# Designing a minibinder for a VapC toxin

The target is a VapC family toxin of a type II toxin-antitoxin system from Nostocaceae.

Target sequence: MVILKFYNALKLSVGSSNIFITTVTLEEQLKGRLASISKCAIKPELLAVAHRNLRITQIYFCSMNLLEFDDAAYNSYQRLRQQKIQVGTQDLRIAAIALAKRAIVVTRNQKDFSKVPNLCLEYWTIDGYS

Starting binder: SVEEFISAVREIAQEIFRGGPILIPLRSGRARRDGPSASPLELVRRFFRRALRLAREEFSPEQVEEVKRAMREILEELERELQ

Co-folded model of the target and the binder:
């Protein structure tokens, strides 16, 4: 019951506009949660916490608008691969989605994403709230 | 309970803050927007405004002040992580 109330609040605050996250990010975060559960399998107190964290992650992604790695993203990804850009595979997939959708990427990982040509970036500076 | 509410608020705020890259599709033919973007901290603040509405419906004024205090502490913690 409490979860449903927070789902609606979260959806209204983060998922109600032109703001998206990718299924690539979903994949990475779920991997992390499943790994934590596996590590805690025989420690009941820690296992309960790991499962609660999974539930919170599930609520977050269910409230957000998602972009998928579709055919257009795949084509963008292959073009980026041919340029031998030195970024991690998952970051390159995120960038490919953004290029295919003509989207700005808002991230704290400016170093890697700035290596991608023609990618529109926005990130927080230490003073980005002034 | 107000304690359970605050715990959930903290957990969700942390999830928003560490949620990874955000994508904002541009409208065709439009200039790049000025002004603040959907930063992780701004998204947390948006969530807090909505959660505070819910708290006002569920809790006494004294408990709502407790929620507000917790929210300020959470924001201060997240701001330190931006360093």

Every structure here, and every verdict on whether binding grows, fades or holds, is computed rather than measured.

## The first helix and the paired strand

Q: Trial 1 makes the binder edits Glu15→Ile/Leu41→Phe. What happens?

A: Predicted affinity falls. In the first helix, Ile15 keeps contact with target Ile56 and Tyr60 but cannot reproduce glutamate's salt bridge to Arg33 or hydrogen bond to Thr57. Phe41 gains target Trp124 and Ile126, without a net benefit. The starting design remains the parent, the best so far.

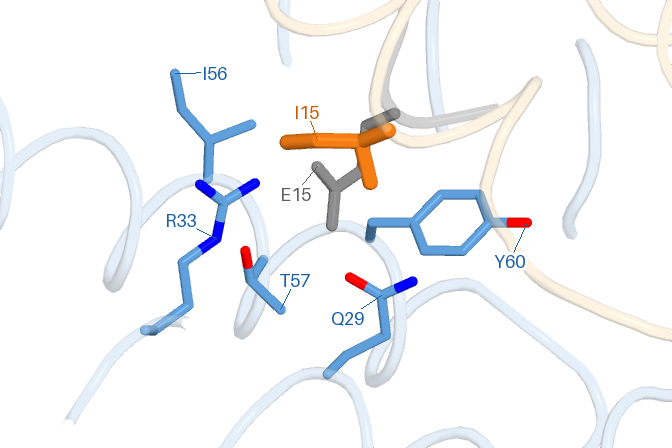
Glu15→Ile, old side chain gray and new orange, with target Arg33, Ile56, Thr57 and Tyr60 in blue. The close-ups each come from a single predicted structure, whose polar contacts are dashed; the text follows the consensus of the predictions, so the two can differ.

Q: What does Ile24→Val/Ala38→Phe do in trial 2?

A: The modelled interface deteriorates sharply. On the binder's strand, Val24 keeps its backbone hydrogen bond to target Ile104 but loses Val106, while loop residue Phe38 settles against target Ile19 and Val106. The bulky ring may crowd this spot.

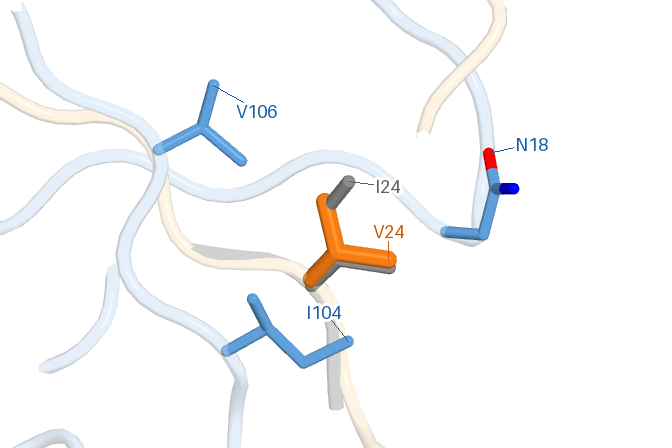
Ile24→Val beside target Asn18, Ile104 and Val106.

Q: And Ile24→Val/Ala38→Val/Phe47→Met/Glu58→Ser in trial 3?

A: Predicted affinity is about unchanged, so the parent stays. Val38 meets target Ile19, Met47 retains target Phe6 and Leu10, and Ser58 exchanges a salt bridge to target Lys5 for contact with Val2. Val24 is tolerated here, which casts suspicion on Phe38 in the previous trial.

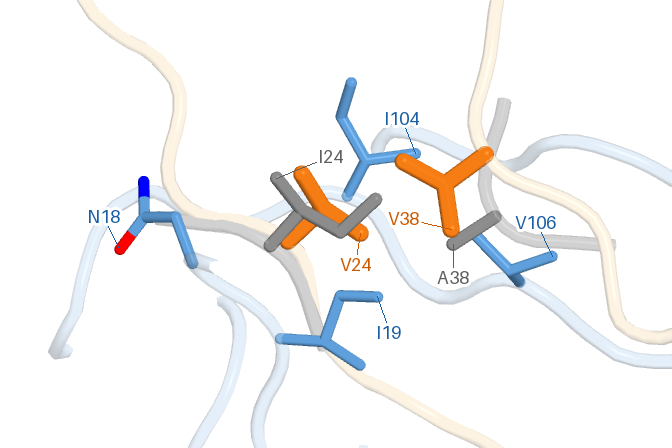
Ile24→Val/Ala38→Val with target Ile19, Ile104 and Val106.

Q: How does trial 4, Glu15→Leu/Ile22→Leu/Ile24→Val/Leu26→Pro, fare?

A: It is predicted to bind more tightly and becomes the parent. Leu15 lies against target Gln29, Ile56 and Tyr60, a largely hydrophobic patch, while binder Glu11 takes over the salt bridge to target Arg33. Leu22 and Val24 keep their backbone pairing and both reach target Ile19. Pro26, lacking an amide hydrogen, touches target Arg102 without the former backbone bond. Better hydrophobic fit may explain the gain, but no single edit can claim it.

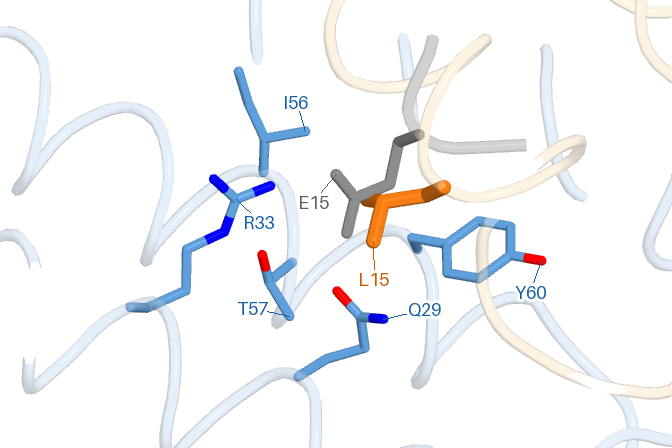
Glu15→Leu among target Gln29, Arg33, Ile56 and Tyr60.

Q: Where does Ile12→Val/Arg50→Leu lead in trial 5?

A: The modelled interaction gets much weaker. Val12, in the first helix, trades target Ile56 for Tyr7, and Leu50, in the second, loses arginine's contacts with target Ala9 and Leu12. The binder repositions, giving up salt bridges to target Arg33 and Arg52. That movement may matter more than either local change.

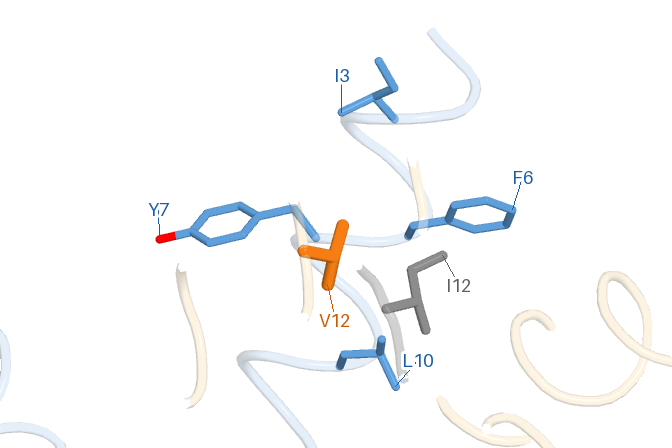
Ile12→Val near target Phe6, Tyr7 and Leu10, with the old binder overlaid on the new pose.

Q: Trial 6 brings Glu11→Asn/Phe17→Ala/Leu23→Phe/Leu41→Ile. With what result?

A: Predicted affinity decreases steeply. Asn11 reduces the salt bridge with target Arg33 to a hydrogen bond, and Ala17 lacks the ring that rested against target Arg108 and Trp124. Phe23 occupies much the same pocket as leucine, but neighboring Val24 loses side-chain contact with target Ile104 and Val106. Any of these could contribute.

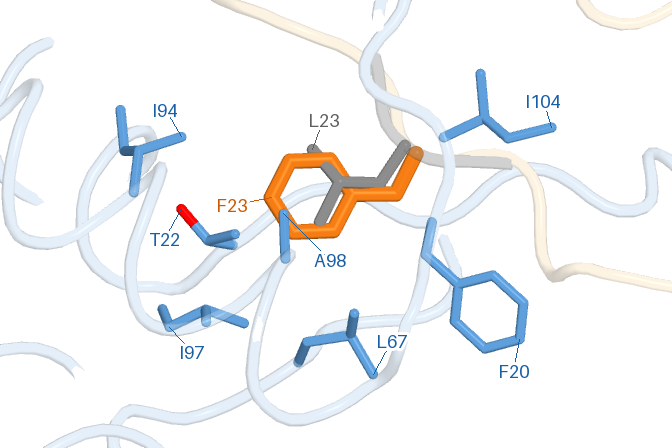
Leu23→Phe among target Phe20, Leu67, Ile94 and Ala98.

## The strand and the loop beyond it

Q: What comes of Leu22→Met/Pro25→Asp/Pro26→Asp/Pro36→Thr in trial 7?

A: The modelled interface holds about level, and the parent stays. Met22 preserves leucine's contact with target Ile19 and backbone bond to Val106. Asp25 only grazes target Asn18, Asp26 moves from target Arg102 to Ile104, and Thr36 has no lasting partner. These loop prolines appear replaceable.

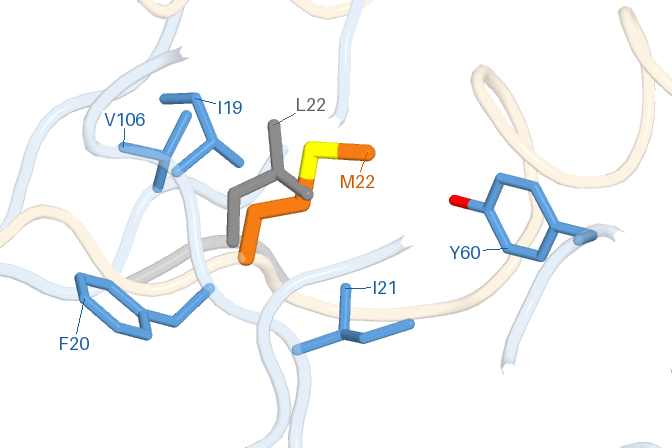
Leu22→Met with target Ile19, Ile21 and Val106.

Q: What about trial 8, Leu15→Ile/Ile16→Thr/Pro26→Ala/Arg27→Trp?

A: The design is predicted to bind far more weakly. Ile15 exchanges target Gln29 and Ile56 for Thr57, Thr16 loses target Val14, and Trp27 forfeits a salt bridge to target Glu122, although Ala26 restores the backbone bond to target Arg102. Isoleucine and threonine branch close to the backbone and favor helices less than leucine does, so the first helix may be the trouble.

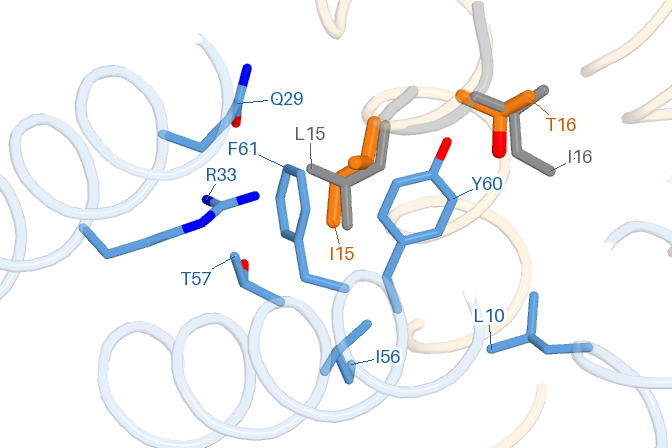
Leu15→Ile/Ile16→Thr facing target Gln29, Ile56, Thr57 and Tyr60.

Q: How does Leu22→Met/Arg27→Tyr compare in trial 9?

A: Predicted affinity scarcely moves, and neither edit is kept. Met22 adds contact with target Trp124, while Tyr27 gives up the bridge to target Glu122. Unless these effects cancel, that bridge contributes little.

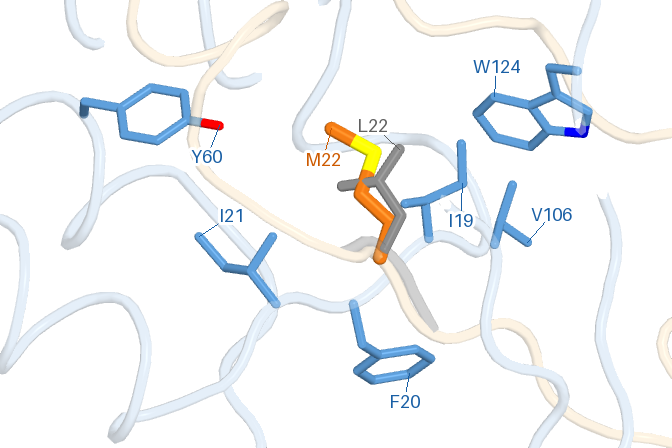
Leu22→Met beside target Ile19, Val106 and Trp124.

Q: Trial 10 makes Leu23→Lys/Val24→Trp/Pro40→Met/Phe47→Ile. What follows?

A: The modelled interface deteriorates greatly. Leu23 had filled a pocket lined by target Phe20, Leu67, Ile97 and Ala98, where lysine's charge would probably be costly to bury. Lys23 and Trp24 now only brush the target, their backbone bonds to its Phe20 and Ile104 disappear, and the binder sits differently. Met40 and Ile47 keep most of their partners, pointing to the strand as the likely cause.

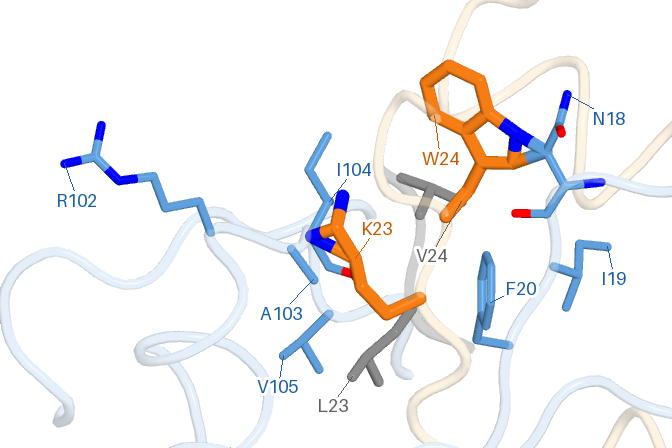
Leu23→Lys/Val24→Trp near target Asn18, Phe20, Ala103 and Ile104.

## The first helix and its turn into the strand

Q: What is the effect of Ile12→Ala/Gly19→Ala in trial 11?

A: Predicted affinity rises, and both edits enter the parent. Ala12 keeps target Leu10 but releases Phe6 and Ile56. Ala19 rests against target Gln29 and makes a backbone hydrogen bond to it, where glycine hardly engaged. Binder Ser7 and Ala8 now meet target Arg52 in place of binder Glu4. Alanine may steady the helix and let it seat better, though the two edits are not separated.

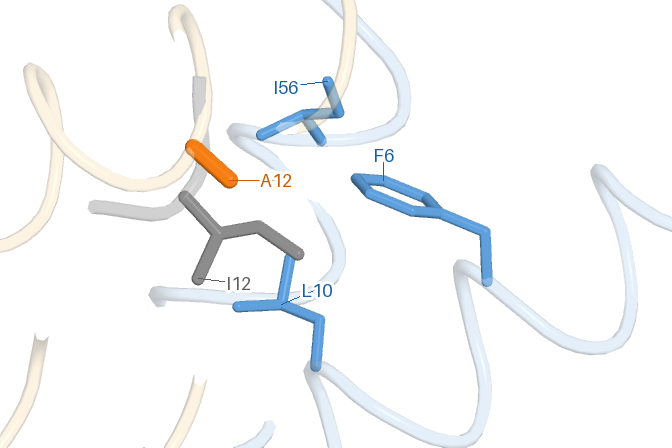
Ile12→Ala with target Phe6, Leu10 and Ile56.

Q: And trial 12, Phe5→Glu/Pro21→Ser/Arg46→Lys/Glu58→Gln?

A: The modelled interaction gets weaker. Glu5 largely abandons phenylalanine's contacts with target Val2 and Phe6, Ser21 loses target Ile94 and Val105, and Gln58 drops the salt bridge to target Lys5. New hydrogen bonds, from Ser21 to target Thr107 and Lys46 to target Ser16, apparently do not repay the lost hydrophobic contact.

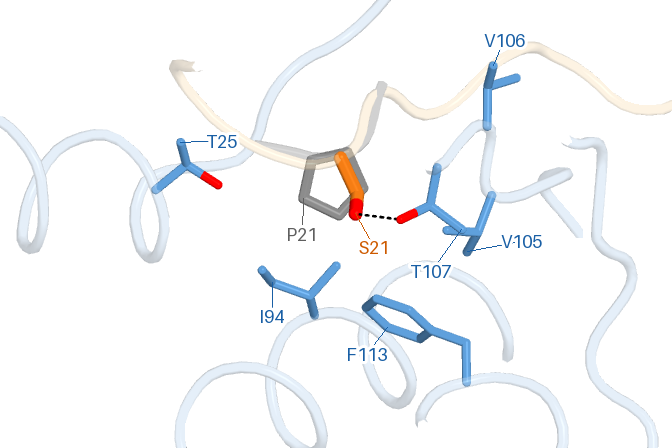
Pro21→Ser among target Ile94, Val105, Thr107 and Phe113.

Q: How does Gly20→Met/Pro21→Ala/Ser37→Thr/Glu81→Arg turn out in trial 13?

A: Predicted affinity falls a long way. Ala21 leaves proline's niche among target Ile94, Val105 and Phe113, and Arg81 loses glutamate's salt bridge to target Arg108. The binder moves, with Met20 reaching target Ile19 and Leu22 unpairing from target Val106. Glycine and proline may supply the backbone shape that aligns the strand.

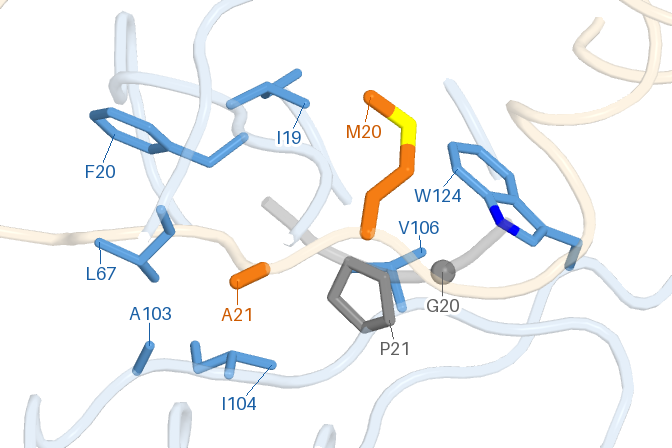
Gly20→Met/Pro21→Ala near target Ile19, Phe20 and Ile104, with the old binder overlaid on the new pose.

## The helices facing target Phe6 to Ser13

Q: Trial 14 tries Ala12→Leu/Pro26→Ile/Arg27→Glu/Arg50→Asn. Which way does it go?

A: Predicted affinity decreases. Yet Leu12 regains target Phe6 and Ile56, Ile26 recovers the backbone bond to target Arg102, and Asn50 hydrogen-bonds to target Ser13. Against that, Glu27 cannot bridge to target Glu122, and binder Ala8 leaves target Arg52. The contacts do not clearly explain this result.

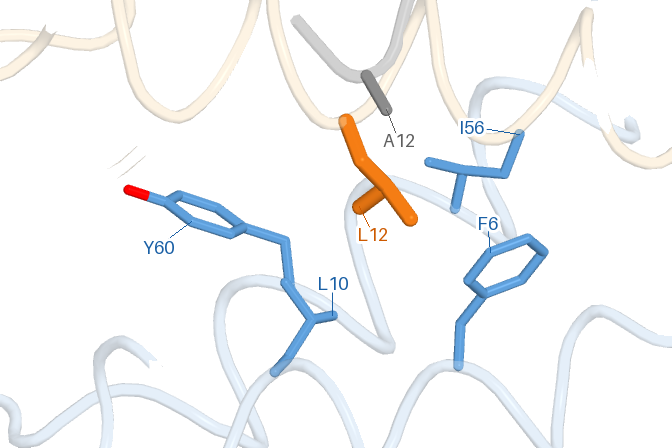
Ala12→Leu beside target Phe6, Leu10, Ile56 and Tyr60.

Q: What does Asp34→Gly/Arg50→Glu do in trial 15?

A: The modelled interaction is much the same, so the parent stays. Loop position 34 has no stable partner either way. Glu50 largely withdraws from target Leu12 and Ser13, suggesting that arginine's contacts there are dispensable.

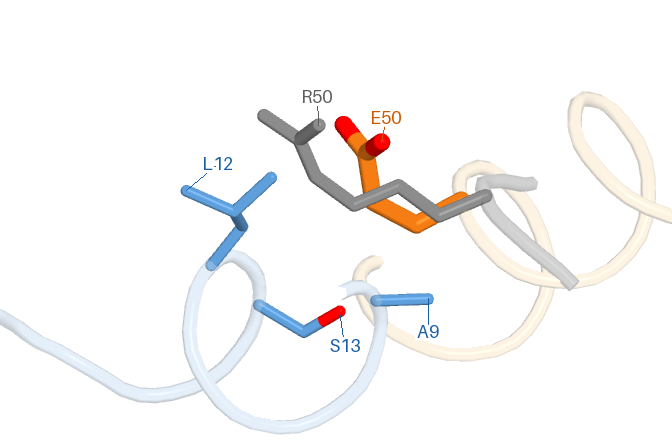
Arg50→Glu with target Ala9, Leu12 and Ser13.

## The strand and the third helix

Q: What happens with Val9→Ala/Leu23→Pro/Glu81→Arg/Leu82→Pro in trial 16?

A: The design is predicted to bind much more weakly, and the binder cannot be placed reliably. In the parent, Val9 touches target Phe6, Leu23 pairs with target Phe20, and Glu81 and Leu82 engage the target around Arg108 and Trp124. Proline cannot donate a backbone hydrogen bond, so Pro23 plausibly disrupts the pairing, though all the edits may contribute.

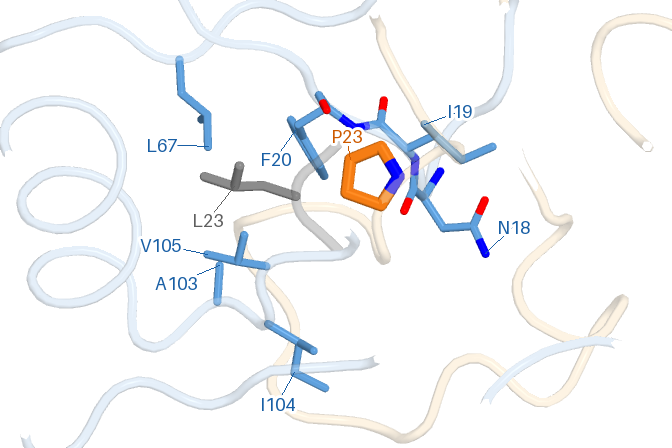
Leu23→Pro near target Phe20, Leu67 and Ala103, with the variant overlaid on the parent's pose.

## The whole interface

The best design is that of trial 11, carrying Ile12→Ala/Glu15→Leu/Gly19→Ala/Ile22→Leu/Ile24→Val/Leu26→Pro. Its interface is modelled with confidence, and its predicted affinity is far above the starting design's.

Final binder: SVEEFISAVREAAQLIFRAGPLLVPPRSGRARRDGPSASPLELVRRFFRRALRLAREEFSPEQVEEVKRAMREILEELERELQ

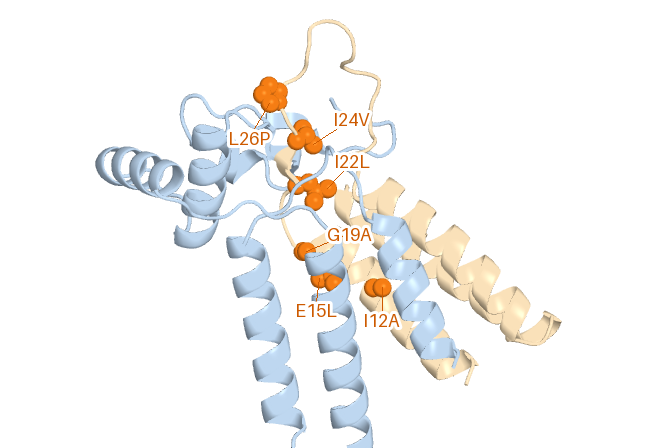
The final complex, target pale blue and binder pale orange, with side chains that differ from the start as orange spheres.

The predictions favor a hydrophobic strand at binder positions 22 to 24, paired through its backbone with target Val106, Phe20 and Ile104. Leucine or methionine suits 22, leucine suits the pocket at 23, and valine serves at 24. Gly20 and Pro21 lead into the strand, with the proline against target Ile94 and Phe113.

In the binder's first helix, they favor hydrophobic Phe5 and Val9 over target Phe6, Leu15 and Ile16 against target Tyr60, acidic Glu11 beside target Arg33, and alanines at 12 and 19 together. Binder Phe17, Pro40 and Leu82 cover target Trp124, while Glu58 and Glu81 meet target Lys5 and Arg108. Binder positions 25 to 27, 34, 36 and 50 look more permissive.

Because the edits came in groups, the cautions are inferences. The predictions argue against charge, proline or an aromatic ring at binder position 23, bulky rings at 24 or 38, isoleucine at 15, polar replacements at 5 or 16, and changes to the Gly20–Pro21 turn.